Shaping a nanobody against a DUF6378 domain-containing protein

This site on a DUF6378 domain-containing protein posed a problem of mixed chemistry. A binder had to cover a helix where small residues lay among arginines, then reach across to loops rich in aspartate and glutamate. Every structure and outcome here reflects a computed view of the interface, not a laboratory measurement.

Target sequence: MKATEALINAIDIMQDRGKVYGHPSINQGRIAARLSCLLDYPITDCQAALAMVEVKLARITESPSHTDSYIDAIAYLAIAVQLQTEEDELYV

Starting nanobody: EVQLVESGGGLVQAGGSLRLSCAASGSISNYKFMGWYRQAPGKQRVVVASILRDGEAFYSNSVKGRFTISRDNAKNTVYLQMNSLKPEDTAVYYCWLNGRGSRQYWGQGTQVTVSS

Structure prediction before any mutation:
């Protein structure tokens, strides 16, 4: 698989998730709220997305030839950067 | 910067009630989620409750059934209704917010003291 094909596949996965789970900020916010309660620690939505990257990296260690884990990690990292770089409407 | 100001803390007898308020500068309707944390003397800060933009709420096991988190978007305020208070609820209560750009904001805290 070429690097550009991996990026295209990551776009397709992000679009499919958007159809099922809605906007990444809402979905990752819900995950972060649940993780915060589980861990007794303030977890942000970006951190929740980065935690999913870590899950995929752990799977790659176990199965290095499993391309879906690489593509999923790219998609979650792209979601993480989007969440980290969103403008806050209160700070215009 | 977003500023968060807590109020409504104080001294109350066990079994009593208090309502905490957290006022935010600007609209809270644009925030992903807000919450309350508390820190008892000599302990780590722990979660009490969280509320999402859509109103879904989450509670620590120690406060379920006794505490209710709510929001009033028109007043840019999040509330914590605390009922059936116990001495173990004695802590500084902090408002917390996960804003856009994944920024975290904390209030300065309000003291709650529950006497037996």
């Amino acid at each position: 698989m070429k690097a550009t094909e991996a990026l295209i596949n990551a776009i397709d996965i992000m679009q499919d998730r958007g159809k099922v789970y809605g906007h990444p900020s809402i979905n990752q916010g819900r995950i972060a709220a649940r993780l915060s309660c589980l861990l007794d620690y303030p977890i942000t939505d970006c951190q929740a997305a980065l935690a999913m990257v870590e899950v995929k990296l752990a799977r790659i260690t176990e199965s290095p030839s499993h391309t879906d884990s690489y593509i999923d990690a790219i998609a979650y990292l792209a979601i993480a950067v989007q969440l980290q770089t969103e403008e806050d409407e209160l700070y215009v | 910067e977003v500023q968060l100001v807590e109020s409504g803390g104080g001294l109350v007898q066990a079994g009593g009630s208090l309502r905490l308020s957290c006022a935010a500068s600007g609209s809270i309707s644009n925030y992903k989620f807000m919450g309350w944390y508390r820190q008892a003397p000599g302990k780590q800060r722990v979660v009490v409750a969280s509320i999402l933009r859509d109103g879904e709420a989450f509670y620590s096991n120690s406060v379920k059934g006794r505490f209710t988190i709510s929001r009033d978007n028109a007043k840019n305020t999040v509330y914590l209704q605390m009922n059936s208070l116990k001495p173990e609820d004695t802590a500084v209560y902090y408002c917390w917010l996960n804003g856009r750009g994944s920024r975290q904001y904390w209030g300065q805290g309000t003291q709650v003291t529950v006497s037996s």

Numbering is sequential along each chain and follows no antibody scheme. Each round applied one or two swaps to the incumbent, the best design up to that point.

Round 1 combined L52W and F58Y in the binder's CDR2. Relative to the starting design, the pair was predicted to disfavor complex formation. Leu52 had rested against target Arg30, and Phe58 against target Ala33 and Arg34. The variant could not be placed reliably. Added bulk may have crowded the helix, but neither swap could be blamed alone, and both were dropped.

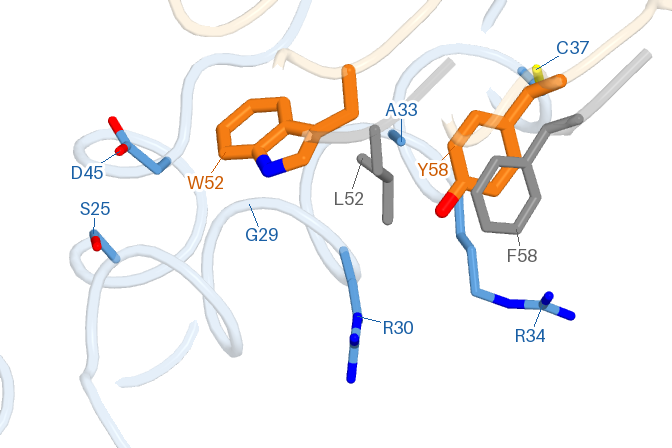
L52W and F58Y near target Arg30, Ala33 and Arg34, with old side chains in gray, new ones in orange and target residues in blue. Throughout, dashed lines are the polar contacts of just the one model drawn; only those that persist from model to model count as bonds in the text.

Round 2 made the CDR3 swap Y105R, which was predicted to reduce affinity compared with the incumbent. Binder Tyr105 had both packed against and hydrogen-bonded to target Tyr91. No dependable pose emerged with arginine, whose flexible, charged side chain may have been a poor substitute in an aromatic pairing. Tyr105 stayed.

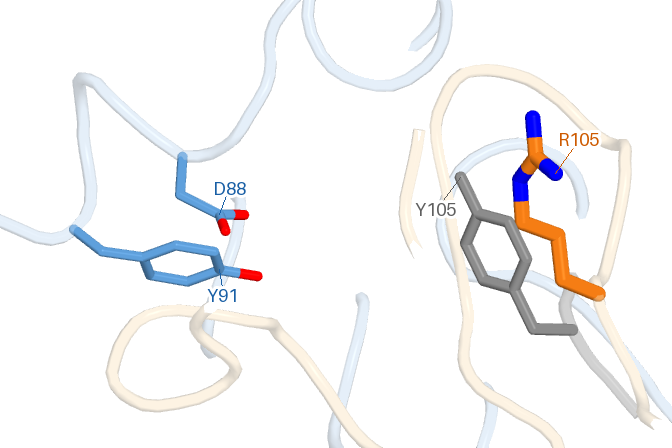
Y105R beside target Asp88 and Tyr91.

Round 3 tried R100E in CDR3. Set against the incumbent, this variant was modelled as an equivalent binder. Arg100 had lain against target Glu87 and Asp88, with a hydrogen bond to the Glu87 backbone, whereas Glu100 sat near the like charge of target Glu86. Those contacts did not explain why the charge reversal was tolerated. The incumbent kept its arginine.

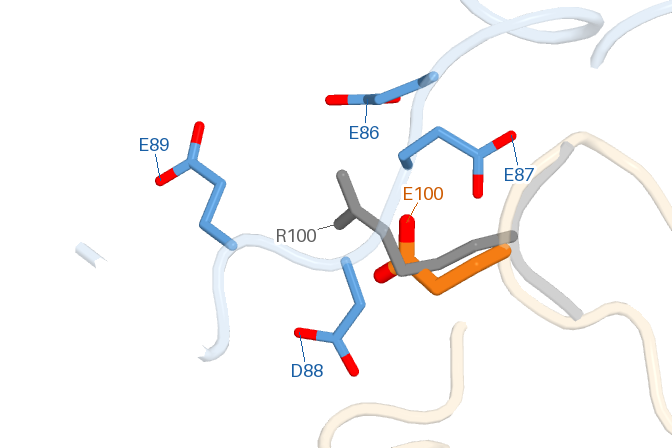
R100E with target Glu86, Glu87, Asp88 and Glu89.

Round 4 introduced S102Y in CDR3, which left predicted binding about the same. Ser102 had hydrogen-bonded to target Thr44 and Asp45 and to the backbones of Cys46 and Leu83. Tyr102 instead leaned on target Gln47 and Leu50. Among other shifts, binder Arg100 gained a salt bridge to target Glu87, while binder Lys32 lost one to Glu86. New packing may have roughly repaid the lost hydrogen bonds, and the swap was not kept.

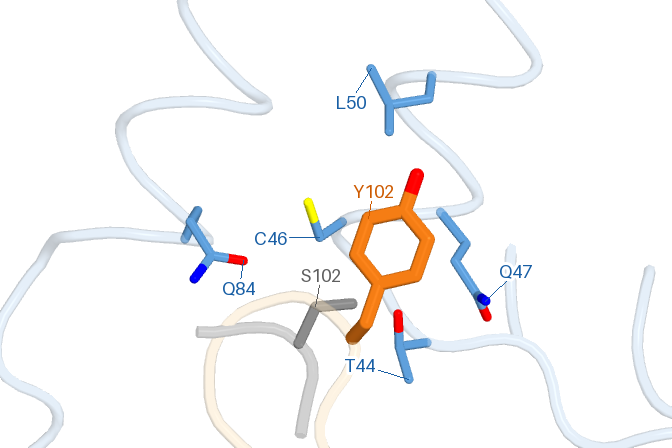
S102Y among target Thr44, Cys46, Gln47 and Leu50, with the old binder laid onto the new pose.

Round 5 tested G101R, also in CDR3, and the variant was predicted to bind more strongly than the incumbent. Gly101 had offered only a hydrogen bond between its backbone and that of target Glu86. Arg101 still bonded to that backbone, used its own backbone to bond with target Gln84, and lay along Gln84, Thr85 and Glu86. Neighboring binder Ser102 gave up some contacts, but a long, positive side chain beside an acidic loop plausibly outweighed the loss. G101R was carried forward.

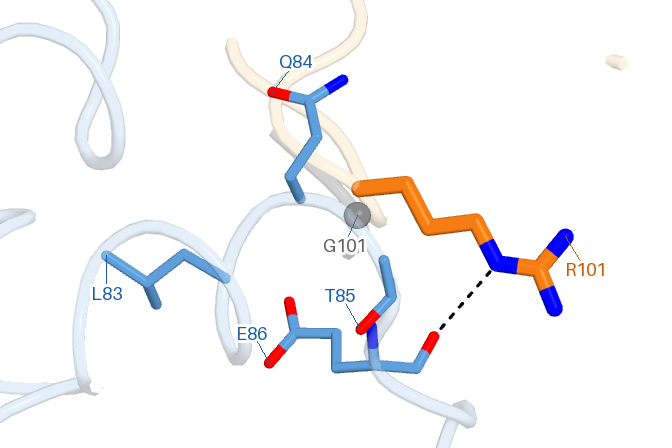
G101R alongside target Leu83, Gln84, Thr85 and Glu86.

Round 6 paired F33A in CDR1 with R101H in CDR3. Relative to the new incumbent, they seemed in the prediction to disfavor complex formation severely. Phe33 had covered Gly29, Ala32 and Ala33 on the target helix, while Arg101 had spanned target Gln84 to Glu86. The variant had no trustworthy pose. Shortening both side chains may have loosened two separate patches, in unknown proportions, and the pair was discarded.

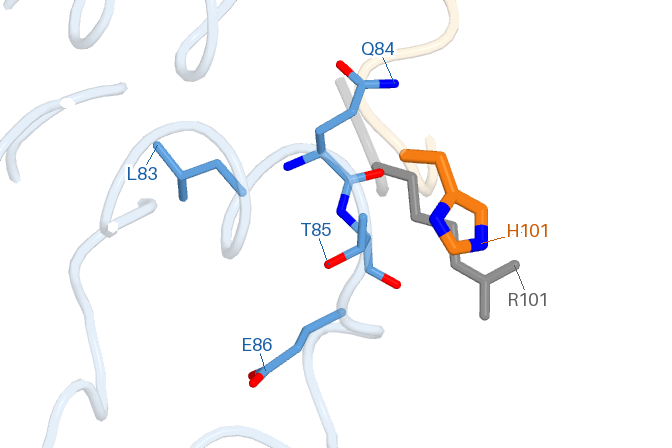
R101H with target Gln84, Thr85 and Glu86.

Round 7 made L52F in CDR2, which was expected to lower affinity compared with the incumbent. Where leucine had touched only target Arg30, phenylalanine also reached Ile26 and Gly29, and binder Phe58 picked up target Cys37. The contacts did not account for the decline, a reminder that touching more of a target need not mean fitting it better. Leu52 was retained.

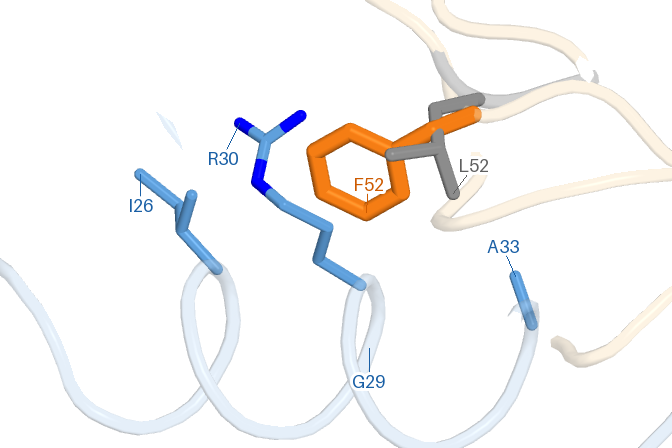
L52F facing target Ile26, Gly29, Arg30 and Ala33.

Round 8 combined R53K in CDR2 with N98D in CDR3. Set against the incumbent, the variant was computed to be a far weaker binder. Arg53 had made no steady contact, but Asn98 had packed against target Thr44 and hydrogen-bonded to both the side chain and backbone of Asp45. Placing a carboxylate beside that aspartate was the likelier problem, although the variant gave no reliable pose and N98D was not tested alone. Neither swap was kept.

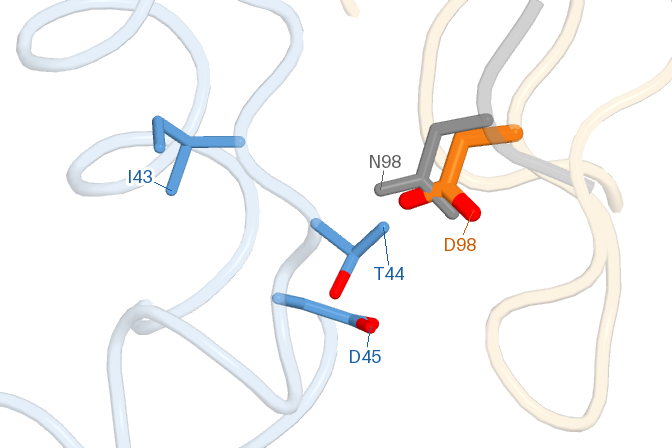
N98D next to target Ile43, Thr44 and Asp45.

Round 9 brought L52N and D54Y into CDR2, and together they made predicted binding much worse. Both original residues had engaged target Arg30, Leu52 through packing and Asp54 through a salt bridge. The new side chains could not be located with confidence. Tyrosine cannot supply aspartate's negative charge, so losing the bridge was a reasonable suspect, though Asn52 may have contributed. The incumbent stood.

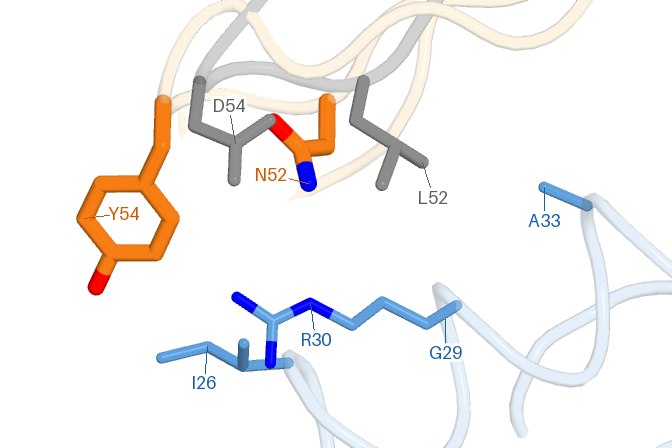
L52N and D54Y around target Ile26, Gly29 and Arg30.

Round 10 tried S29N in CDR1, and the variant was modelled to bind about as strongly as the incumbent. Binder Ser29 had touched target Tyr91, whereas Asn29 found no lasting partner. That small contact apparently counted for little, and the serine remained.

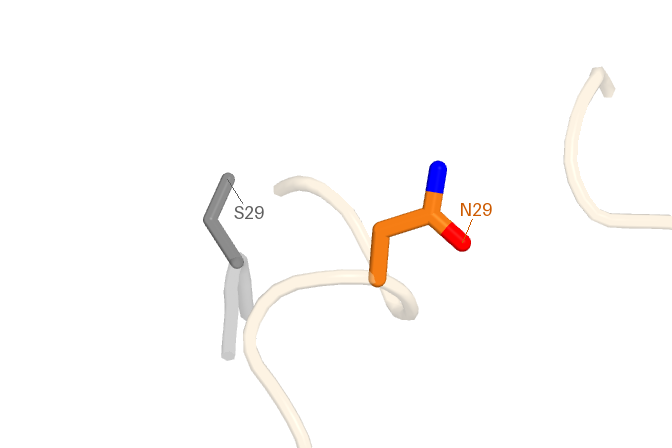
S29N with the old binder laid onto the new pose and no target residue close enough to draw.

Round 11 joined L52A in CDR2 to N98T in CDR3. Relative to the incumbent, the pair was predicted to disfavor complex formation. Ala52 only grazed target Arg30, and Thr98 still met target Thr44 but lacked asparagine's hydrogen bonds to Asp45. Framework contacts also shifted around target Asp40, Tyr41 and Pro42. Either thinner packing or the missing bonds could have been responsible, and both swaps were set aside.

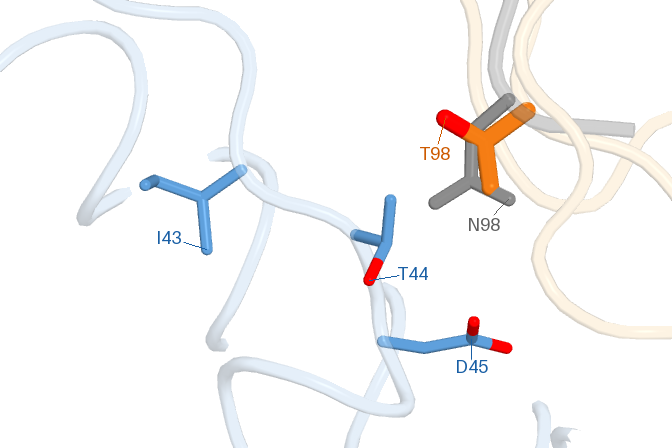
N98T next to target Ile43, Thr44 and Asp45.

Round 12 combined F33H in CDR1 with R53P in CDR2. Compared with the incumbent, they were predicted to enhance affinity. His33 lost phenylalanine's contact with target Gly29 but still covered Ala32 and Ala33, and it added a hydrogen bond to the backbone of target Ile43. Histidine's flat, polar ring may have suited a spot where small side chains met available backbone. Pro53, like the arginine before it, made no steady contact, though proline could have stiffened the loop. The credit could not be divided, and both swaps joined G101R in the incumbent.

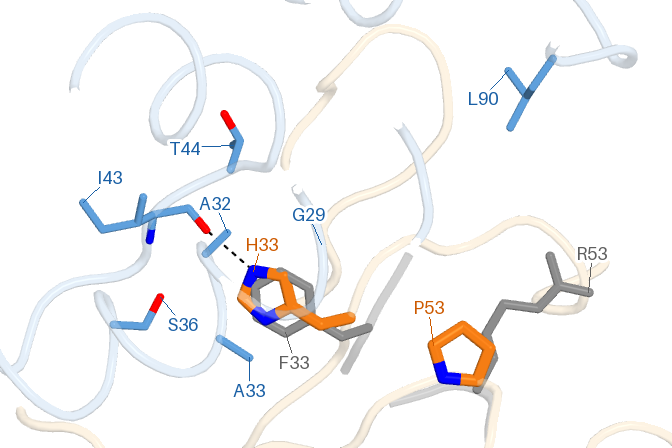
F33H and R53P with target Gly29, Ala32, Ala33 and Ile43.

Round 13 made R100K in CDR3. Set against the updated incumbent, this variant was a weaker binder in the prediction. Arg100 had by then formed a salt bridge with target Asp88, while Lys100 merely brushed the acidic run from Glu86 to Glu89. Binder Arg101 also lost its packing against target Thr85 and Glu86. Keeping the charge was apparently not enough here, perhaps because lysine lacks arginine's reach and broad bonding group. The swap was dropped.

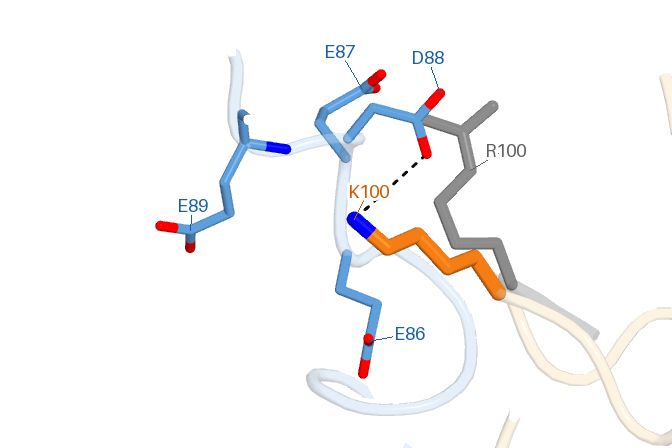
R100K beside target Glu86, Glu87, Asp88 and Glu89.

Round 14 introduced L52D in CDR2, which made the nanobody bind better in the model. Like leucine, Asp52 packed against target Arg30. Binder Ser50 gained packing and a hydrogen bond at target Ala33, the bond going to its backbone, and binder Pro53 reached target Gly29, although binder Glu56 lost its salt bridge to Arg30. A short acidic side chain may have suited the positive surroundings and let the loop settle closer, even though Asp52 showed no salt bridge of its own. L52D was carried forward.

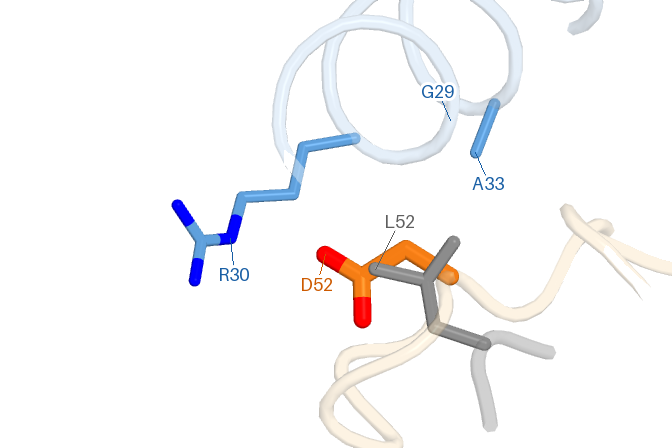
L52D facing target Gly29, Arg30 and Ala33.

Round 15 applied R100K to this new incumbent, and the variant was predicted to bind about as strongly. Here Arg100 had bridged to target Glu86 and hydrogen-bonded to the Glu87 backbone. Lys100 formed a salt bridge with target Glu89 instead, while binder Arg101 lost its bond to the Glu86 backbone. Finding a replacement partner may explain why lysine fared differently than in round 13: the effect of a swap can depend on the design that receives it. Arg100 stayed.

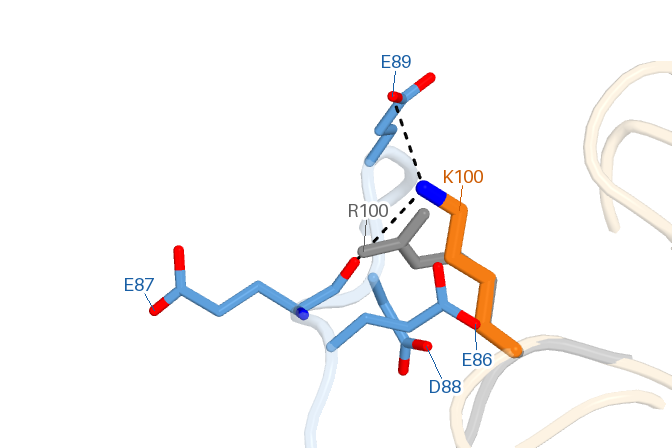
R100K near the target stretch from Glu86 to Glu89.

Round 16 tested D52Y in CDR2. Relative to the incumbent, it was predicted to disfavor complex formation sharply. Asp52 had sat against target Arg30, and no credible pose was found with tyrosine. The swap removed a charge and added bulk, and the result agreed with the earlier aromatic trials in suggesting that a large ring fitted poorly here. Asp52 was retained.

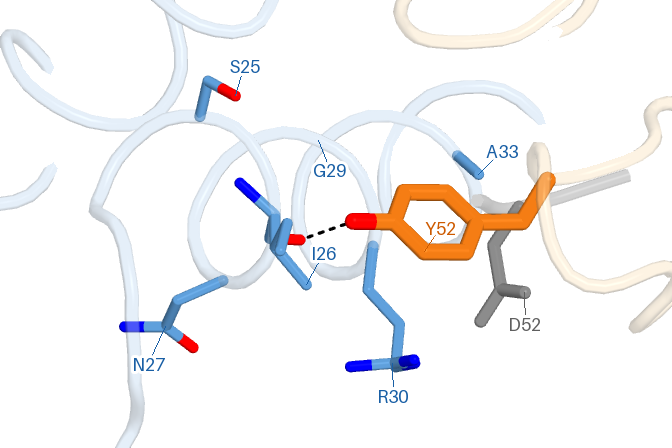
D52Y near target Ile26, Gly29, Arg30 and Ala33.

The best design overall was the incumbent from round 14, carrying F33H, L52D, R53P and G101R. It was predicted to bind far better than the starting nanobody, with moderate confidence in its modelled interface.

Final nanobody: EVQLVESGGGLVQAGGSLRLSCAASGSISNYKHMGWYRQAPGKQRVVVASIDPDGEAFYSNSVKGRFTISRDNAKNTVYLQMNSLKPEDTAVYYCWLNGRRSRQYWGQGTQVTVSS

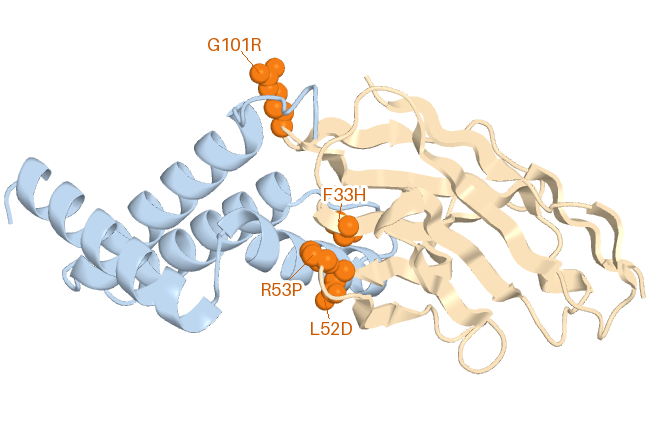
The whole final complex, with the target in pale blue, the binder in pale orange and the side chains changed by F33H, L52D, R53P and G101R as orange spheres.

Along the target's arginine-bearing helix, the predictions favored a compact, acidic CDR2. Binder Asp52 and Asp54 met target Arg30, Glu56 paired with target Arg34, and Phe58 covered the adjoining helix surface. A ring able to hydrogen-bond at binder position 33 was favored together with proline at 53. In the middle of the site, binder Tyr37, Val46, Val47, Trp96 and Trp106 supplied packing around target Asp40 and Pro42, though none was varied.

Toward the acidic loops, the predictions favored hydrogen-bond donors and positive charge: binder Lys32, Asn98 and Ser102 around target Asp45, and a long arginine at 101 along target Gln84 to Glu86. Position 100 was more forgiving, though nothing tried improved on arginine. The predictions argued against aromatic rings at 52 and arginine in place of Tyr105. From paired swaps only, they also discouraged cutting position 33 to alanine, putting histidine at 101, removing the charge at 54 and replacing the amide of Asn98.